Client: The target is a putative N-acetyltransferase from unclassified Methanomassiliicoccales, possibly one domain of it: MGVWNEQIVHIRKAVLTDMDELLAIEQACFGNERFDQLVLRNVIVTEGFESFIAHDDAQLVGSAMIYHDKNHGESRIVSIAVMPGRRGKGDGRRFLECLEERALYAGSHRIGLEVRMTNVPAINLYLTSGYEVLGRIHNYFGMGQDALYMEKPLGPM

The starting binder is a nanobody: EVQLVESGGGLVQAGGSLRLSCAASGFFSSRAIMTWYRQAPGKEREWVAAISRDGNPTYADSVKGRFTISRDNSKNTVYLQMNSLKPEDTAVYYCNVENLGGTRGVKEYWGQGTQVTVSS

Predicted complex (target, then binder):
Amino acid sequence: MGVWNEQIVHIRKAVLTDMDELLAIEQACFGNERFDQLVLRNVIVTEGFESFIAHDDAQLVGSAMIYHDKNHGESRIVSIAVMPGRRGKGDGRRFLECLEERALYAGSHRIGLEVRMTNVPAINLYLTSGYEVLGRIHNYFGMGQDALYMEKPLGPM
Amino acid sequence: EVQLVESGGGLVQAGGSLRLSCAASGFFSSRAIMTWYRQAPGKEREWVAAISRDGNPTYADSVKGRFTISRDNSKNTVYLQMNSLKPEDTAVYYCNVENLGGTRGVKEYWGQGTQVTVSS
């Protein structure tokens, strides 16, 4: 009997027992710019932040992190990271959709992010997902490393 | 660069209160997390309490109900009100900032610490 395999990516909230896998994602995706264990712990445990991890069966896919500013009705994407061997499979969009749903649930009217100007694949993902470029922030990622600020309105105006 | 200066430590009897302050200078992102840690001699550093920019506090179980973290964004200062102090709270208390303003290279910043000693 022929069998086809369906790969199903499962995104869930990260918990402290996920720390080793979260650190592995950071190392693989960000190297010297990785968040360390103290930062990752605080994003998991601090009110206002949410952290997510994803698997396809037992294979680690990536992580995402978001902050909800309830006072201003805004959410801000902190990170979307897809393991290098997983890229090109739509996982970035899966994370983005997850974070937008979380922002809506948190009561946010808009969701924003900062992205390196040289990260064309990420910029294209955001543009095709309804984000607009609203500004440029000089040296945001360090000397000579500018960001684009991008934002999408959410829910009823 | 962020610079942090803790103050308010000292010697107090069990059951007493102290208020720690952490004055910060420099640029903060909208997503910065400010955290108090403590370290007793011969022990590992312990996470105590954290506060987001919105002022949403989170506490370690060992201090819930006794400690209150708060922040004054106009003064760029975080406070730790410590009530019902126990000898087990004796430690050097450190203020930490994790500046998550979108740069992946954002560094943690630490103060020099302030000693809290709780006598029996």

Where does it sit?

Consultant: It covers the target's helical stretch around L38, V39 and N42, strand residues including F49, Y67 and V78, and loop residues such as F35 and Y140. Numbering is sequential along each chain, with no antibody scheme. All structures and outcomes here are computed predictions, not measurements. Each mutant is compared with the reference, the best design so far.

Client: What about A to I at position 50, in CDR2? The alanine grazes the target's N42 and T46.

Consultant: This is predicted to be damaging, and the mutant has no reliable pose. A branched side chain may need more room than this spot offers.

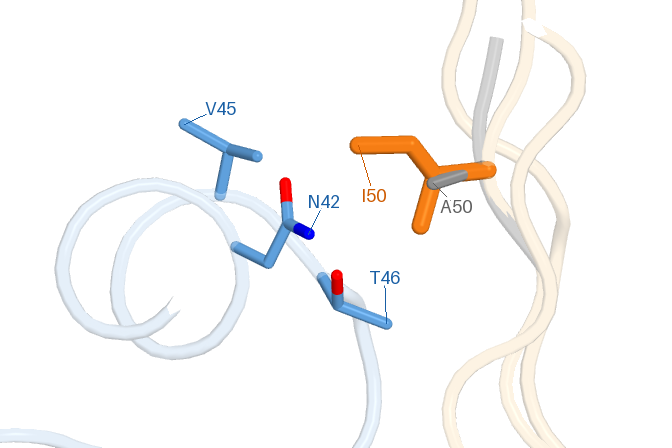
A to I at position 50 near target N42, V45 and T46, with the old side chain gray, the new one orange and target residues blue. Dashes in these pictures mark polar contacts in a single prediction; the text goes by what most predictions agree on, which may be fewer bonds.

Client: And T to G at position 58? This CDR2 threonine hydrogen-bonds to the target backbone at V45 and E47.

Consultant: The substitution is predicted to weaken binding. No convincing pose emerges, but glycine lacks a hydroxyl for those bonds and could also loosen the binder's backbone.

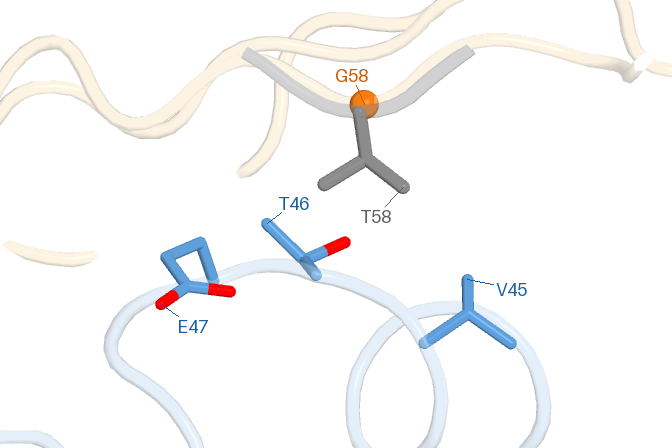
T to G at position 58, overlaid on the earlier pose, with target V45, T46 and E47.

Client: In CDR1, what does S to A at position 30 do? The serine lightly touches the target's Y67 and R76.

Consultant: It is predicted to be tolerated, with no real change, so the reference stays. Alanine still brushes Y67, while the binder's G102 loses its backbone hydrogen bond to target Y140. The serine hydroxyl seems to contribute little in this pose.

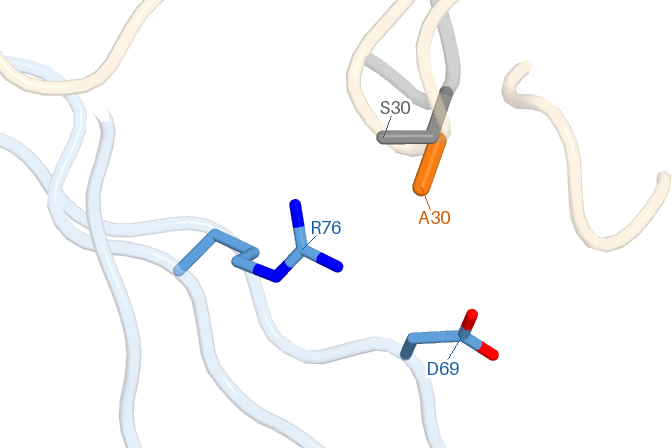
S to A at position 30, with target D69 and R76.

Client: Take D to W at position 54, in CDR2. The aspartate makes backbone-mediated hydrogen bonds with the target's Y67 and K70, and lies against the like-charged D69.

Consultant: The prediction is weaker binding, with no dependable pose. Removing the charge repulsion might seem helpful, but tryptophan may be too bulky for this polar edge.

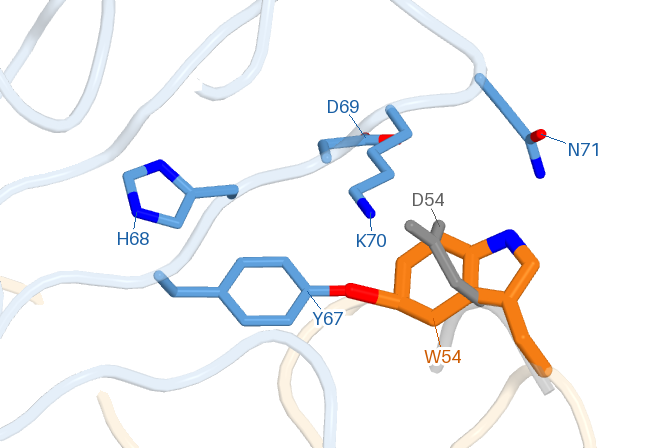
D to W at position 54, with target residues Y67 through N71.

Client: Suppose D to S at position 54 comes with T to G at position 35, whose CDR1 threonine hydrogen-bonds to the target's N42?

Consultant: The pair is predicted to be damaging, and the placement is uncertain. Losing the bond to N42 is a plausible cost, though either substitution could be responsible.

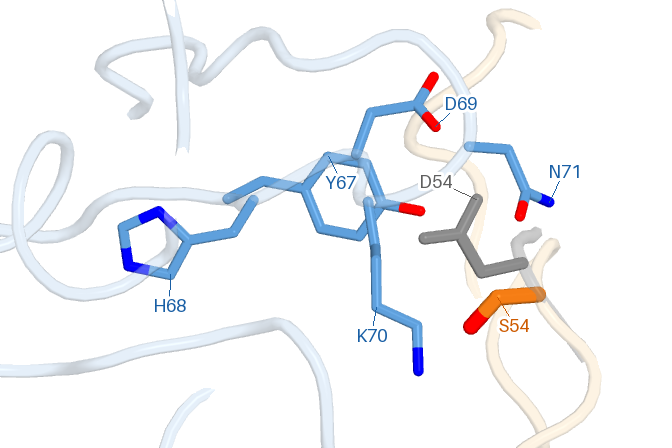
D to S at position 54, with target residues Y67 through N71.

Client: In CDR3, how does L to F at position 100 fare? The leucine rests against the target's F35 and F49.

Consultant: It is predicted to strengthen binding greatly, and this mutant becomes the reference. Phenylalanine keeps F49 and trades F35 for V39, V43 and V78, probably filling a hydrophobic pocket more completely. The binder's S30 gains hydrogen bonds to target Y67 and D69, and its S52 to the E47 backbone, although its R31 loses contacts, including a salt bridge with target E114.

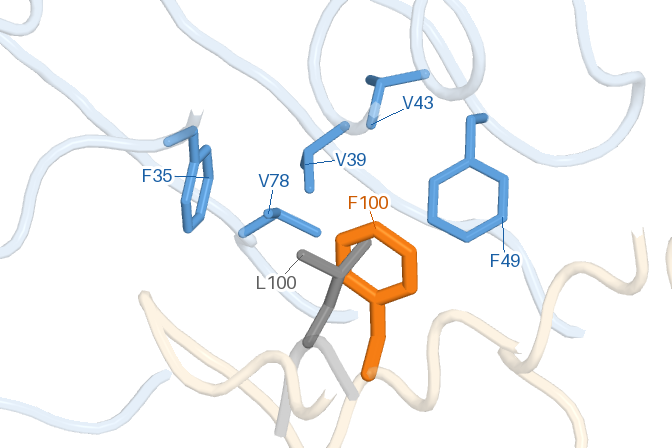
L to F at position 100, with target F35, V39, V43, F49 and V78.

Client: What of S to R at position 30 with E to L at position 98? The serine has those new bonds, and the CDR3 glutamate touches and hydrogen-bonds to the target's V39 and N42.

Consultant: Together they are predicted to be advantageous, and both enter the reference. Arginine keeps the backbone bond to Y67, forms salt bridges with the target's D69 and E74, and lies against H72. Leucine packs against L38, V39 and N42, while the binder's Y37 picks up a hydrogen bond to N42. A positive charge beside acids and a nonpolar group on a largely nonpolar helix face both make sense, but their shares cannot be separated.

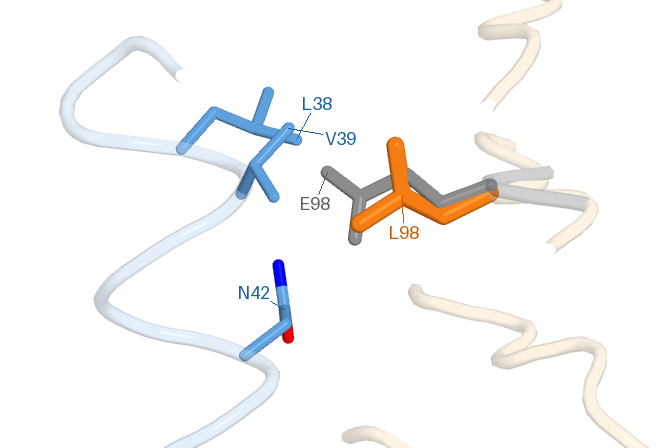
E to L at position 98, with target L38, V39 and N42.

Client: Consider R to N at position 30, where those salt bridges form, plus G to R at position 102. That CDR3 glycine skims the target's R76, I77, V78, E114 and Y140.

Consultant: Predicted binding weakens sharply. Asparagine hydrogen-bonds to Y67 and D69 but cannot make salt bridges, and the new arginine only grazes Y140. Next door, the binder's T103 loses its hydrogen bonds to target I77 and E114. Lost charge pairing, a displaced CDR3 or both could explain it.

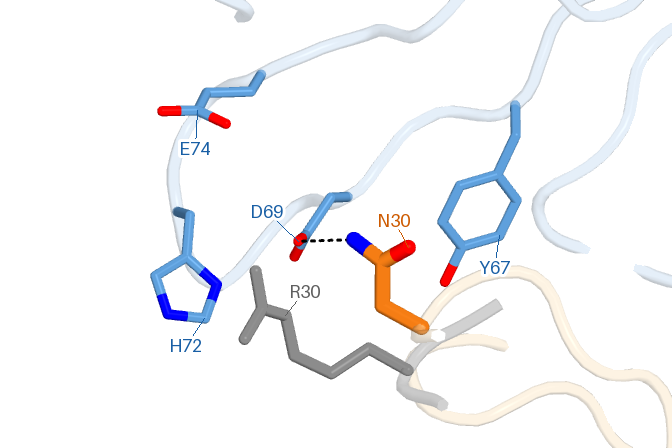
R to N at position 30, with target Y67, D69, H72 and E74.

Client: How about G to P at position 101 with R to S at position 104, both in CDR3? The glycine sits loosely by the target's R76, E114 and Y140. The arginine forms a salt bridge with E26, packs against F30, F35 and S79, and hydrogen-bonds to E33, V78 and S79.

Consultant: This combination is predicted to be severely damaging. Proline gains contact with Y140, but serine retains only the backbone-to-backbone bond with V78, and the binder's T103 again lets go of I77 and E114. Losing the arginine's network is the likelier cause, though this mutant alone cannot establish that.

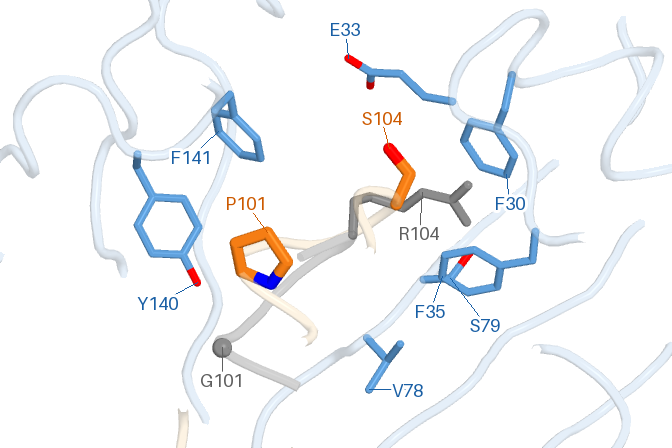
R to S at position 104 and G to P at position 101, with target residues including F30, F35, V78 and Y140.

Client: What happens with F to Y at position 100, where the ring sits among the target's V39, V43, F49 and V78?

Consultant: The added hydroxyl is predicted to weaken binding greatly. Tyrosine keeps F49 and V78 but leaves V39 and V43 for Y67 and R76, and the binder's R30, R31 and I33 each lose a contact. The pocket probably accommodates a polar tip poorly, so the ring shifts.

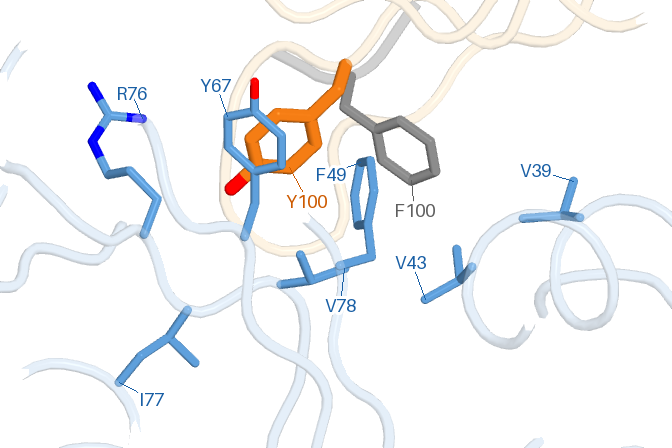
F to Y at position 100, with target residues including V39, V43, F49, Y67 and R76.

Client: And F to M at position 100, in that same pocket?

Consultant: Methionine is also predicted to be highly damaging. It packs only against the target's F49. Given the leucine and tyrosine results, hydrophobicity alone seems insufficient, and the pocket appears to suit a broad, wholly nonpolar ring.

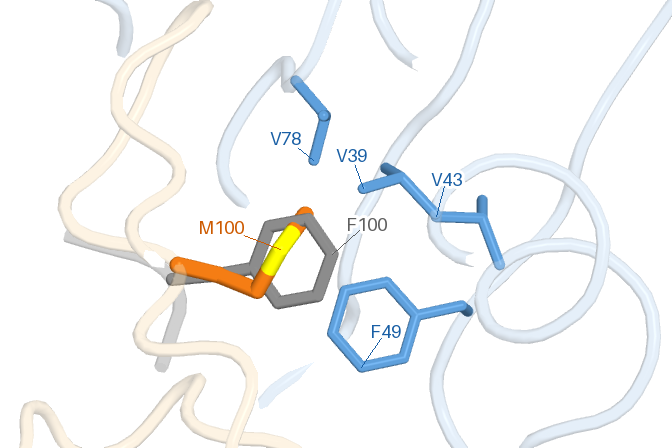
F to M at position 100, with target V39, V43, F49 and V78.

Client: Take G to P at position 101 with G to V at position 105. Both CDR3 glycines just brush the target's Y140, the first also R76 and E114.

Consultant: This pair is predicted to strengthen binding, and the reference takes both. Valine packs against the target's Y140 and F141, and the binder's V106 reaches target V39. Proline keeps the same light contacts but may stiffen the loop. Neither can be credited alone, though proline evidently can fit here, which points to the serine as the earlier pairing's problem.

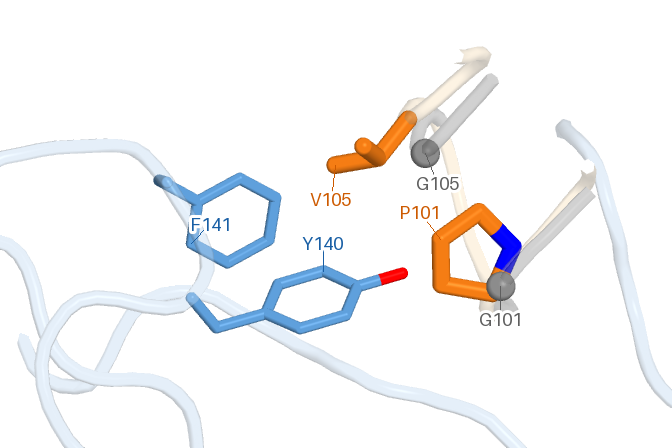
G to P at position 101 and G to V at position 105, with target Y140 and F141.

Client: What about R to L at position 31, in CDR1, with N to P at position 56, in CDR2? The arginine lies against the target's Y67 and the like-charged R76. The asparagine hydrogen-bonds to E47 through side chain and backbone.

Consultant: A large loss of binding is predicted. Leucine contacts F49 and Y67, while proline touches E47 without hydrogen bonding, having no donor. The binder's F100 also loses target V43 and F49. The missing bonds or the disturbed pocket may outweigh any relief of repulsion, but the blame cannot be assigned to one substitution.

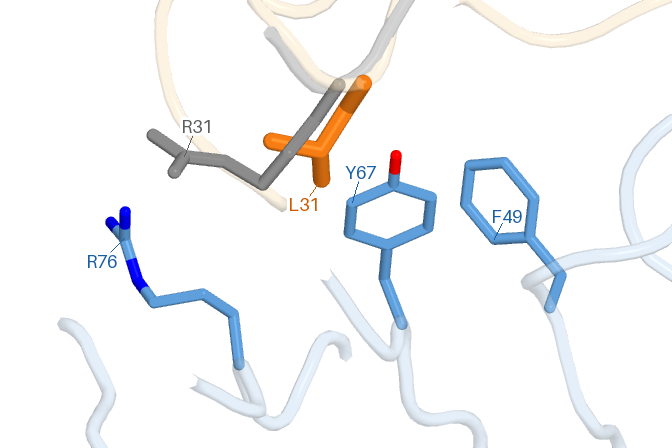
R to L at position 31, with target F49, Y67 and R76.

Client: And R to I at position 104 by itself? The arginine still has its network around the target's E26, F30, F35 and S79.

Consultant: Isoleucine is predicted to be very damaging. It keeps only the packing against F30, with no salt bridge or hydrogen bonds. As with serine, the site seems to need arginine's reach and charged tip.

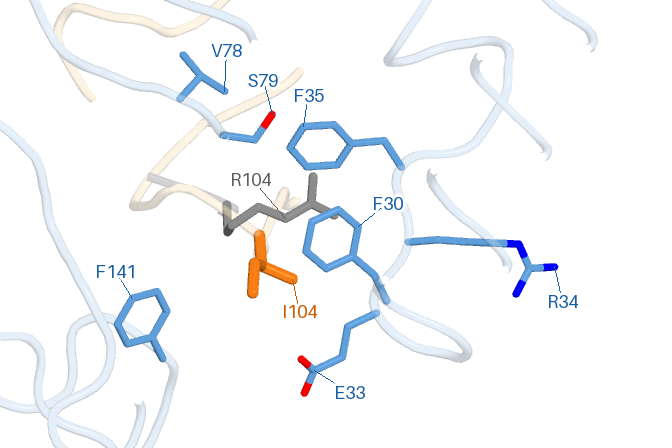
R to I at position 104, with target residues including F30, E33, F35 and S79.

Client: How does T to D at position 58 fare with G to S at position 102? The threonine now only grazes the target's V45, and the glycine's backbone hydrogen-bonds to Y140.

Consultant: These are predicted to weaken binding markedly. Aspartate still grazes V45, so its contacts explain little. Serine touches E114 and hydrogen-bonds to Y140, but the binder's T103 and V105 lose contacts with Y140. A side chain at 102 may unsettle the loop, although both mutants there carry another substitution.

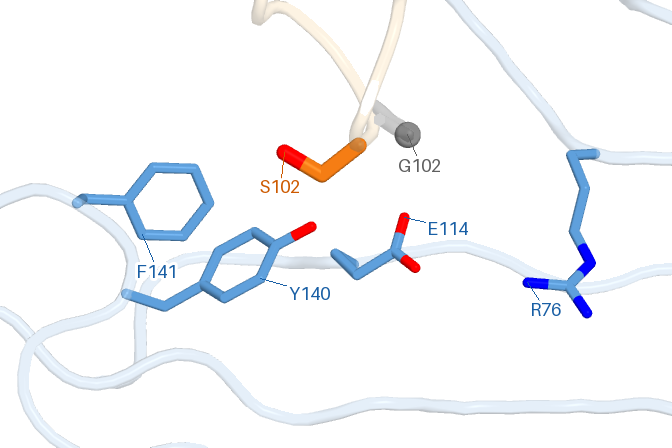
G to S at position 102, with target R76, E114, Y140 and F141.

Client: Which design comes out best overall?

Consultant: The one carrying R30, L98, F100, P101 and V105. Its modelled interface is confident, and it is predicted to bind far more strongly than the starting nanobody: EVQLVESGGGLVQAGGSLRLSCAASGFFSRRAIMTWYRQAPGKEREWVAAISRDGNPTYADSVKGRFTISRDNSKNTVYLQMNSLKPEDTAVYYCNVLNFPGTRVVKEYWGQGTQVTVSS

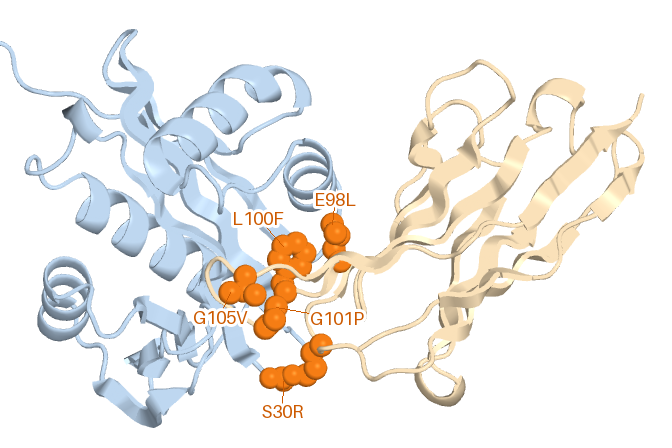
The whole final complex, with the target pale blue, the binder pale orange and the side chains that differ from the start as orange spheres.

Client: So what does this target want from a binder?

Consultant: The predictions most clearly favor phenylalanine at binder position 100, in the target's pocket of V39, V43, F49 and V78, and arginine at 104, reaching past F30 and F35 to E26. On evidence from paired substitutions, they also favor arginine at 30 beside target D69 and E74, leucine at 98 against L38 and V39, and proline at 101 with valine at 105 near Y140 and F141. The binder's T35, N56 and T103 supply hydrogen bonds that look worth preserving.

The predictions argue against a polar tip or a slimmer chain at 100, a short uncharged residue at 104, added bulk at 50 or 54, and replacing T58 with glycine. More tentatively, they favor leaving R31 and G102 as they are.